How does an antibody grip a surface that water already suits so well? This site, on glucose-1-phosphate thymidylyltransferase from Nitrososphaerota, is a patch of strands and loops rich in lysine, serine and acidic side chains. Every polar group a binder buries there needs a partner to replace its water.

The target sequence is: MKTGSKIEGPVIIGDNCLIDSETYVGPNTSIGENSKLSKCNVANSIIMSNCVIDCHLNIRDSIISFNSQINSKKSDSESKLFLLGEGTKISL

We start from this antibody Fv: VH: EVQLVESGGGLVQPGGSLRLSCAASGFTISDYYMHWVRQAPGKGLEWVAGIDPEDGDTYYADSVKGRFTISADTSKNTAYLQMNSLRAEDTAVYYCARGDDDGLNTFAYWGQGTLVTVSS VL: DIQMTQSPSSLSASVGDRVTITCRASQDIIPKLAWYQQKPGKAPKLLISWADELQSGVPSRFSGSGSGTDFTLTISSLQPEDFATYYCQQHFSYPLTFGQGTKVEIK

A model of the two together, with the target as the first chain:
């Protein structure tokens, strides 16, 4: 995969995940299968399966539930779109 | 060979406007972050603006927000910086820079710069 | 906004000396730090990203270290062509910010 990311363990990453450019995955983080992370920093967090995080955020001490999406709004770089599954607790 | 050529600099009065161009060759600008970085005479580097190739989002330094607009024209392979309401403190050499091959927000390739002087 | 503070502002050293430049961030930026070299009248040149990853073509005498808030650029054996100003830059969050620069003078 792309070399524009860094992973610093311990980390568990499920099958078919994409850890894309400018992404940092720090210690004590698990990422469920089929998830895509880009442009974000994540540590001490659980990202469940089928999540998409594609925006400039620092995410720590969080649980992102299944099928959640966090994206930049295309017309406004200051705004984010959050579609979060039940049980998500996010610390930014 | 990656090459960036800035143009459009010059002398302008306070309150005036100027548009800088950054003609790119050796790559397609819609595939990479594009940035403007400026340097006042005898001073350090200051990032001014950036544009994300994936979604077209734009980002600005607080000192230029609301006055400057970064844009890109894929058909001309050219990035632009529209500078409005210019002030004396905007006097600088303006560099166009491209992000690195792996999508980091670092400045891997630079042009030679174009001088903008804002003076009465 | 993340403030980047470099130390020292300038230094003089002899060819062959080990030179160390530091950069401090006003908050934790993980290892998202880059280093640049700029010679008079020229555009900056990217040396290092991710705090310690040398760009292709950068001499191995250059190295970087650090994570969090404190970062170091080291030139293990200073050469005449290393006379330049060095800048750190965080690539952690927008707005992107540079340190104020460190001028390295030979002799």
């Amino acid at each position: 995969m792309k070399t524009g990311s860094k992973i610093e363990g311990p980390v568990i990453i499920g099958d078919n995940c994409l850890i894309d450019s400018e992404t940092y995955v720090g210690p004590n983080t698990s990422i469920g299968e089929n998830s895509k992370l880009s442009k974000c920093n994540v540590a001490n967090s659980i990202i469940m399966s089928n999540c998409v995080i594609d925006c400039h955020l620092n995410i720590r001490d969080s649980i992102i539930s299944f099928n959640s999406q966090i994206n930049s709004k295309k017309s406004d770089s200051e705004s984010k779109l959050f579609l979060l599954g039940e049980g998500t607790k996010i610390s930014l | 060979e990656v090459q960036l050529v800035e143009s459009g600099g010059g002398l302008v009065q306070p309150g005036g406007s100027l548009r800088l161009s950054c003609a790119a060759s050796g790559f397609t600008i819609s595939d990479y972050y594009m940035h403007w970085v400026r340097q006042a005479p005898g001073k350090g580097l200051e990032w001014v603006a950036g544009i994300d190739p994936e979604d077209g989002d734009t980002y600005y330094a607080d000192s230029v927000k609301g006055r400057f607009t970064i844009s890109a024209d894929t058909s001309k392979n050219t990035a632009y910086l529209q500078m409005n309401s210019l002030r004396a403190e905007d006097t600088a050499v303006y560099y166009c820079a491209r992000g690195d091959d792996d999508g980091l927000n670092t400045f891997a390739y630079w042009g030679q710069g174009t001088l903008v002087t804002v003076s009465s | 906004d993340i403030q980047m503070t470099q130390s020292p502002s300038s230094l003089s050293a002899s060819v062959g000396d080990r030179v160390t430049i530091t950069c401090r961030a006003s908050q934790d930026i993980i290892p998202k730090l880059a280093w640049y070299q700029q010679k008079p009248g020229k555009a900056p040149k990217l040396l290092i990203s991710w705090a310690d990853e040398l760009q292709s073509g950068v001499p191995s005498r250059f190295s970087g270290s650090g994570s969090g808030t404190d970062f170091t650029l080291t030139i293990s054996s200073l050469q005449p062509e290393d006379f330049a100003t060095y800048y750190c830059q965080q690539h952690f969050s927008y707005p992107l910010t540079f340190g104020q620069g460190t001028k390295v003078e030979i002799k």

The structures here are predicted, and each effect is judged from the computed quality of the interface, with nothing measured. Residues are numbered sequentially along each chain, and each mutant is compared with the parent sequence, the best design so far.

## Light-chain D52Y

Light-chain D52 only grazes target K6. What is the predicted binding outcome of D52Y?

A large reduction, so the parent sequence stands. The mutant cannot be placed confidently on the target. Perhaps negative charge near that lysine matters more than the slight contact suggests.

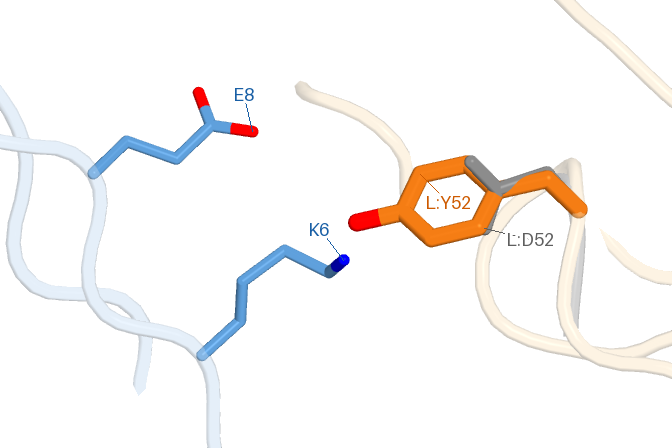
Light-chain D52Y is overlaid on the parent pose near target K6 and E8, with the old side chain gray, the new one orange and target residues blue. Only one of the repeated predictions is pictured each time, with dashes for its possible hydrogen bonds; a bond that most other predictions lack is treated as absent in the text.

## Heavy-chain N105H

Heavy-chain N105, in CDR-H3, hydrogen-bonds through its backbone to target E22. After N105H, should the binder attach better?

No, it is predicted to attach far less well, and we drop the edit. No reliable pose emerges, so we can only guess that the rigid, polar ring fits poorly.

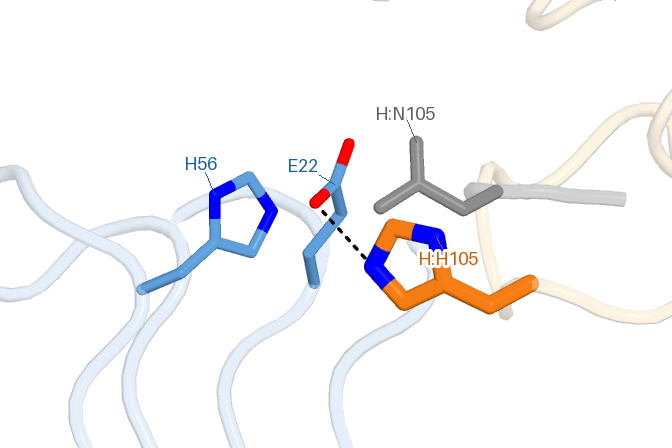
Heavy-chain N105H is shown beside target E22 and H56.

## Heavy-chain G103K, light-chain F92L and Y94R

Heavy-chain G103 brushes target S21 and E22, while light-chain F92 and Y94 rest on target N58 and H56, respectively. Taken together, are G103K, F92L and Y94R expected to enhance affinity, reduce it or leave it alone?

They sharply reduce predicted affinity and are discarded. The pose is uncertain. Losing two rings or adding two positive charges near a lysine-rich surface could each be responsible.

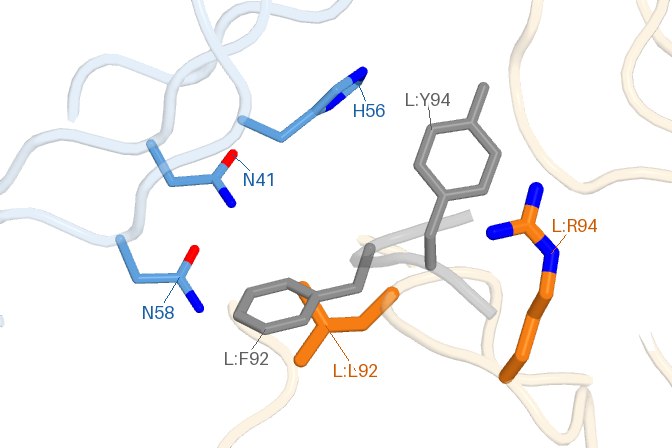
Light-chain F92L and Y94R appear with target N41, H56 and N58.

## Heavy-chain G103S, light-chain I30V

Return to that glycine, and consider light-chain I30, which lies against target Y24 and N41. Suppose we swap in heavy-chain G103S and light-chain I30V. Would that be an upgrade?

Yes, a predicted upgrade, and this becomes the parent sequence. The serine hydrogen-bonds to target E22, the valine keeps only target Y24, and heavy-chain Y33 now engages target H56. A small hydroxyl plausibly suits the carboxylate, though neither edit is tested alone.

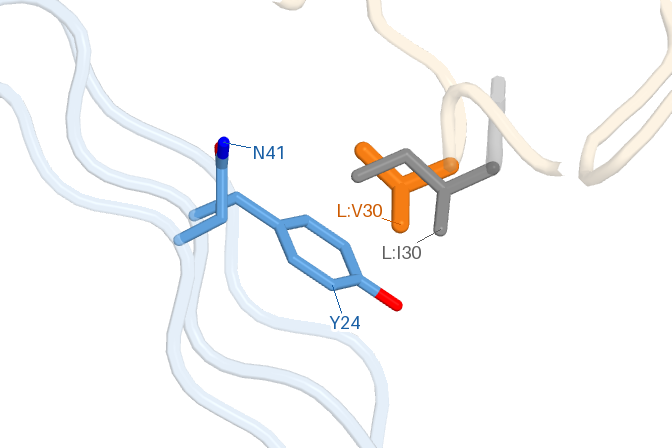
Light-chain I30V is shown with target Y24 and N41.

## Heavy-chain D102N, light-chain Y94M

Heavy-chain D102 now touches target K2 and G4, and light-chain Y94 touches target H56 and S75. How would you characterise the impact of D102N with Y94M on the bound state?

The modelled bound state is stabilised, and we keep both. The asparagine makes only glancing contacts. The methionine retains both neighbours and adds a backbone hydrogen bond to target S75, while light-chain I2 reaches target S77. A flexible side chain may let CDR-L3 settle closer, but the credit cannot be divided.

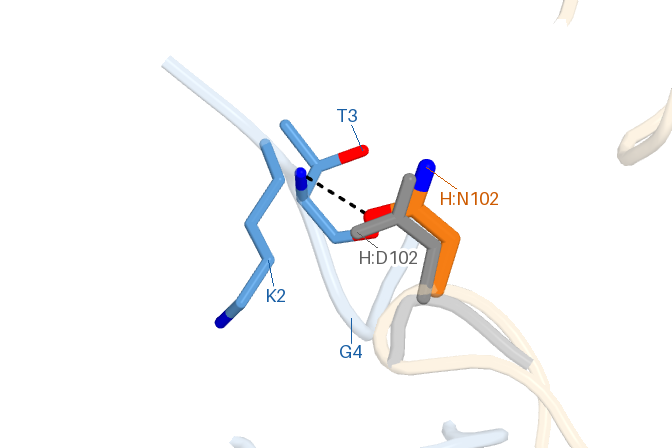
Heavy-chain D102N appears near target K2, T3 and G4.

## Heavy-chain D52Q, light-chain P31I

Heavy-chain D52 forms a salt bridge with target K39, and light-chain P31 sits against target K6, E8 and Y24. What do D52Q and P31I do to predicted binding?

They reduce it, so neither stays. The isoleucine keeps the same neighbours, but the glutamine offers the lysine only a neutral hydrogen bond. The lost charge pairing is a likely cost, as is losing proline's rigidity.

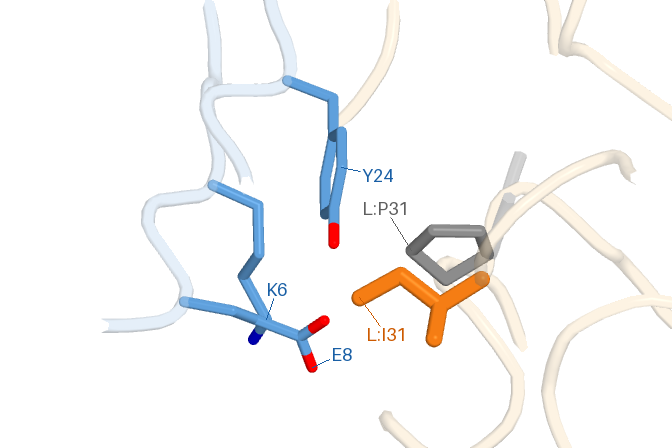
Light-chain P31I is shown against target K6, E8 and Y24.

## Heavy-chain N102H, light-chain M94N

Heavy-chain N102 skims target K2 through S5, while light-chain M94 contacts target H56 and S75. Can you say whether N102H with M94N improves attachment?

It weakens predicted attachment, and the parent sequence stays. The histidine hardly engages. The new asparagine adds a hydrogen bond to target S75 but leaves target H56, suggesting that covering this ring is worth more than another polar bond.

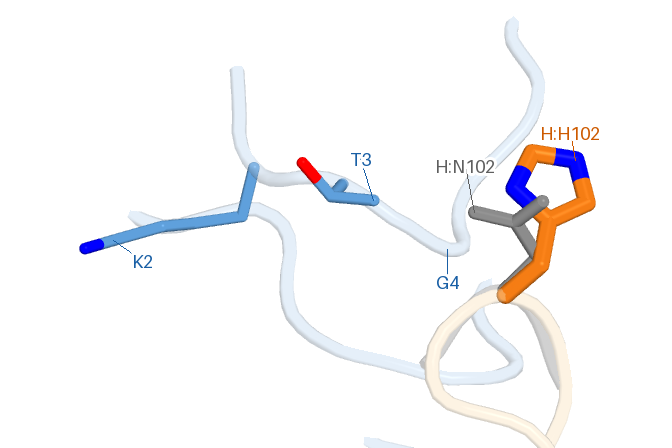
Heavy-chain N102H appears beside target K2, T3 and G4.

## Heavy-chain D52S and D101R

Heavy-chain D52 pairs with target K39, and heavy-chain D101 lightly touches target T3, G4 and S21. Where would you file D52S with D101R: enhancing, reducing or neutral?

Under reducing, for computed affinity, and we discard them. The arginine's backbone bonds to target S21, but the salt bridge disappears, as does the bond from heavy-chain S103 to target E22. Those losses probably outweigh the gains.

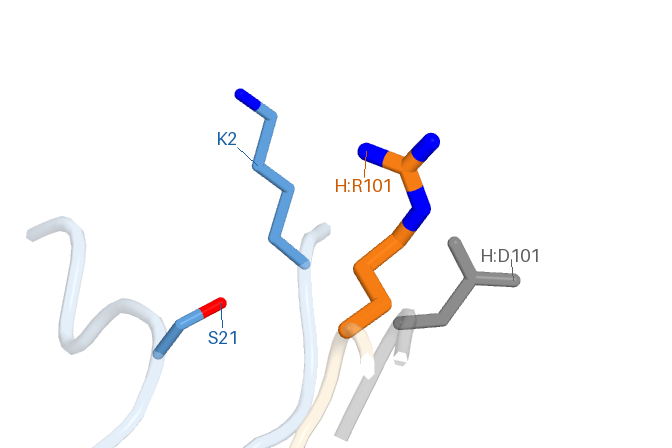
Heavy-chain D101R is shown with target K2 and S21.

## Heavy-chain I29L

Heavy-chain I29, in CDR-H1, has no lasting contact with the target. Would swapping in I29L be an upgrade?

No, the prediction is more of a wash, and the parent sequence is unchanged. Leucine makes no steady contact either, and presumably fills much the same space.

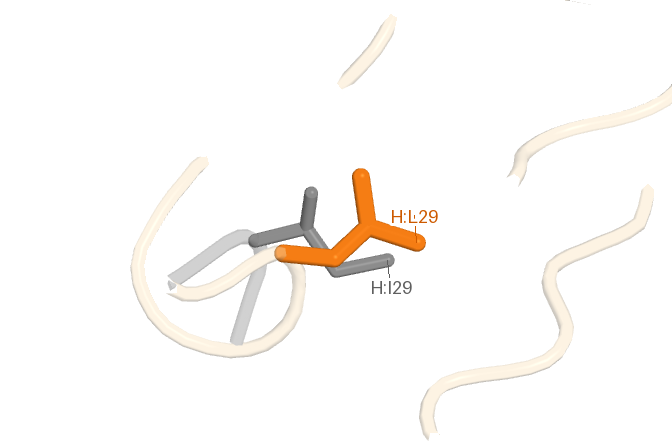
Heavy-chain I29L is shown with no target residue near enough to draw.

## Heavy-chain N105L

Heavy-chain N105 still meets target E22 through a backbone hydrogen bond. How does N105L affect the bound state?

It stabilises the modelled complex and joins the parent sequence. The backbone bond survives, and the leucine nestles against target E22 and H56. Since histidine fares so poorly here, size alone is unlikely to explain this. A pliable, nonpolar side chain seems to suit the glutamate's carbon stem and the neighbouring ring.

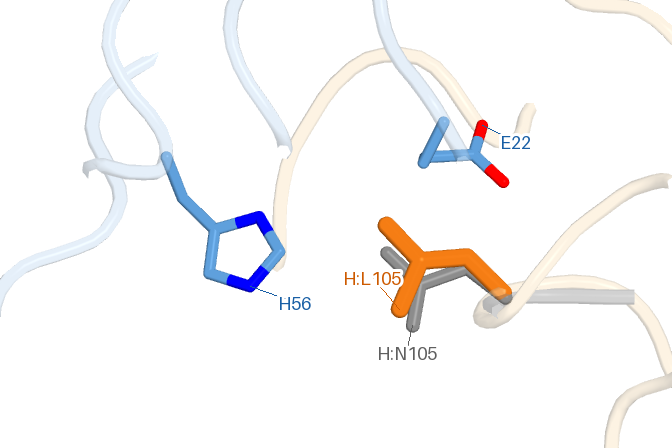
Heavy-chain N105L appears with target E22 and H56.

## Light-chain Q55E

Light-chain Q55, in CDR-L2, has no regular partner on the target. What outcome do you expect from Q55E?

No meaningful shift in predicted binding, so it is not kept. The glutamate does form a salt bridge with target K2, but that pairing may only just repay the water it displaces.

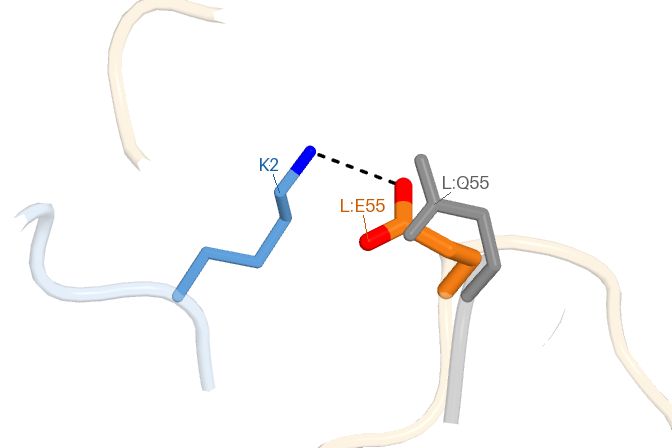
Light-chain Q55E is shown beside target K2.

## Heavy-chain Y33Q and L104N

Heavy-chain Y33 lies against target K39 and H56, hydrogen-bonding to the latter. Heavy-chain L104 covers target S21 and E22, with a backbone bond to that glutamate. Should the binder attach better after Y33Q and L104N?

No, far less well in the prediction, and both are dropped. The glutamine bonds to target H56 and the asparagine to target S21 and E22, yet both positions lose their packing. Hydrogen bonds apparently cannot replace that snug cover.

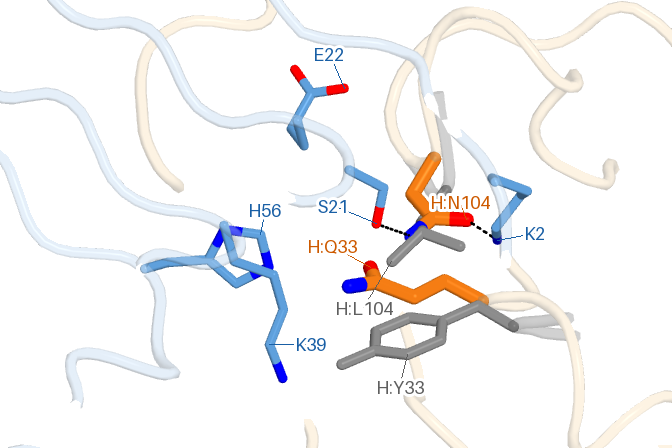
Heavy-chain L104N and Y33Q appear among target K2, S21, E22, K39 and H56.

## Heavy-chain L104P

Take heavy-chain L104 alone, with those same contacts to target S21 and E22. Would you class L104P as enhancing, reducing or neutral?

Strongly affinity-reducing, as computed, so leucine stays. Proline still touches target E22 but loses target S21 and the backbone bond. It has no amide hydrogen to donate, a likely reason, and it may also bend the loop.

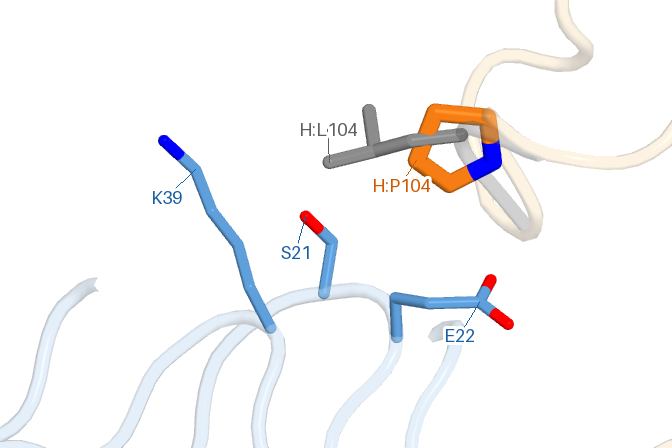
Heavy-chain L104P is shown with target S21, E22 and K39.

## Heavy-chain Y33S and D57W

Heavy-chain Y33 spans target K39 and H56, while heavy-chain D57 forms a salt bridge with target K73. Suppose we introduce Y33S and D57W. Is that an upgrade?

No, a large predicted downgrade, which we set aside. The serine loses steady contact, the tryptophan lies on target K74, D76 and E78, and the binder shifts position. Removing a ring and a charge pair together may unseat it.

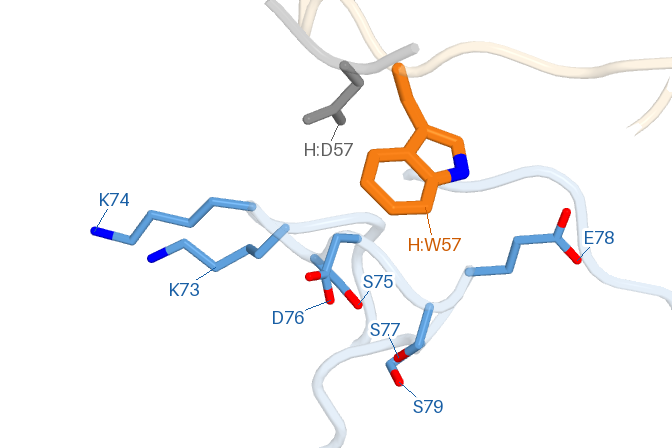
Heavy-chain D57W appears along target residues K73 through S79.

## Heavy-chain D57W, light-chain F92Q

In the parent sequence, heavy-chain D57 still pairs with target K73. Light-chain F92 contacts target N41, N58 and S77, bonding through its backbone to the first. What becomes of the bound state with D57W and F92Q?

It is greatly destabilised in the model, and neither edit survives. The tryptophan spreads over the target loop without a salt bridge, and the glutamine makes only a hydrogen bond to target N41. Added bulk seemingly cannot cover the lost charge and phenyl ring.

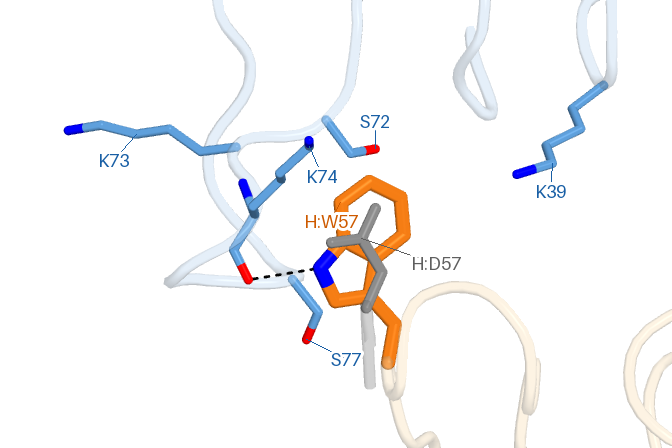
Heavy-chain D57W is shown near target K39, S72, K73, K74 and S77.

## Heavy-chain Y33K, D52E and L104M

Heavy-chain Y33, D52 and L104 between them hold target S21, E22, K39 and H56. What is the outcome of Y33K, D52E and L104M?

A large reduction in predicted binding, so the parent sequence holds. The pose moves, the lysine and glutamate find no steady partners, and the methionine keeps only the backbone bond to target E22. A positive charge near target K39 may be repelled, though the edits are not separated.

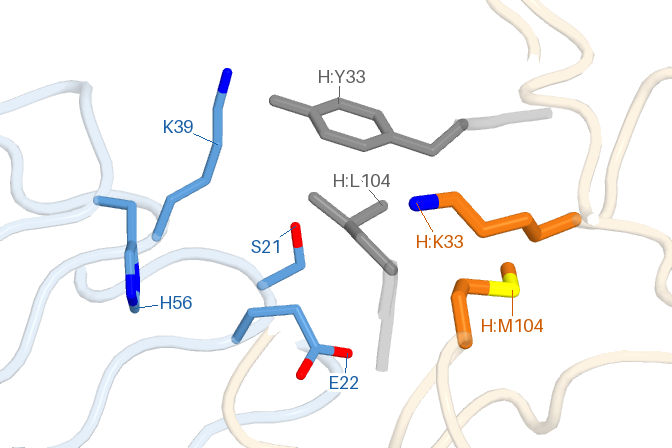
Heavy-chain L104M and Y33K appear with target S21, E22, K39 and H56.

## Heavy-chain I29L, Y32G and N102Q

Heavy-chain I29 and Y32 make no steady target contact, and heavy-chain N102 just brushes target T3, G4 and E22. Should the binder attach better after I29L, Y32G and N102Q?

Yes, it is predicted to attach better, and all three are kept. The leucine and glycine remain unengaged, and the glutamine merely grazes target G4. The contacts do not explain this gain.

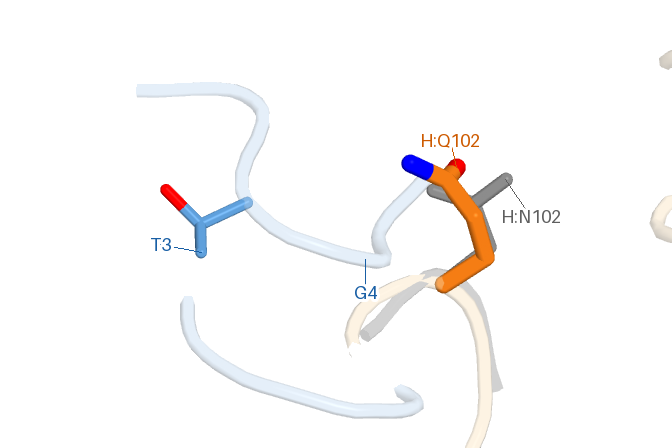
Heavy-chain N102Q is shown beside target T3 and G4.

## What does this target want?

That mutant is the best overall, with predicted binding far better than at the start. It carries heavy-chain I29L, Y32G, D102Q, G103S and N105L, plus light-chain I30V and Y94M.

Its sequence is: VH: EVQLVESGGGLVQPGGSLRLSCAASGFTLSDGYMHWVRQAPGKGLEWVAGIDPEDGDTYYADSVKGRFTISADTSKNTAYLQMNSLRAEDTAVYYCARGDDQSLLTFAYWGQGTLVTVSS VL: DIQMTQSPSSLSASVGDRVTITCRASQDIVPKLAWYQQKPGKAPKLLISWADELQSGVPSRFSGSGSGTDFTLTISSLQPEDFATYYCQQHFSMPLTFGQGTKVEIK

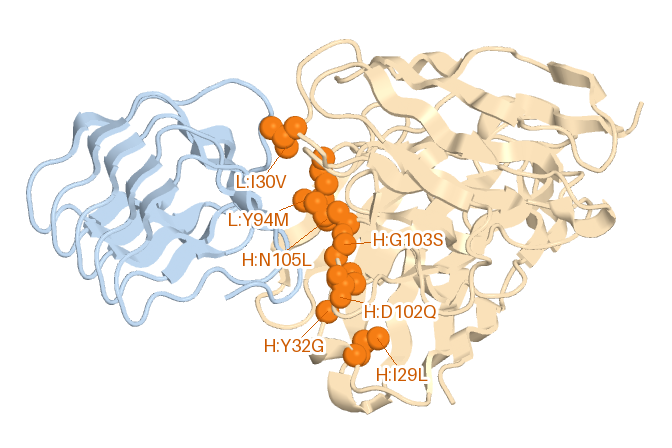
The whole complex shows the target in pale blue and the binder in pale orange, with side chains changed from the start as orange spheres.

The predictions favor giving target E22 both polar partners and nonpolar cover. Light-chain K32 and H91, heavy-chain S103 and the backbone of heavy-chain L104 supply the bonds, while leucines at heavy-chain 104 and 105 supply the cover. Target H56 is similarly enclosed by heavy-chain Y33, Y59 and L105 and light-chain M94. Light-chain V30, P31 and W50 lie against target Y24, and the ring of light-chain F92 against target N41 and N58.

They also favor acids facing the site's lysines: heavy-chain D52 for target K39, heavy-chain D57 for target K73, and light-chain D52 and E53 for target K6. An extra pair with target K2 brings no clear benefit.

And what should we avoid? Single edits argue against tyrosine at light-chain 52, proline at heavy-chain 104 and histidine at heavy-chain 105. Combined edits argue, less directly, against removing the paired acids or trading well-packed rings and nonpolar side chains for polar ones. Even on this polar surface, the predictions favor close packing around well-matched charges and hydrogen bonds.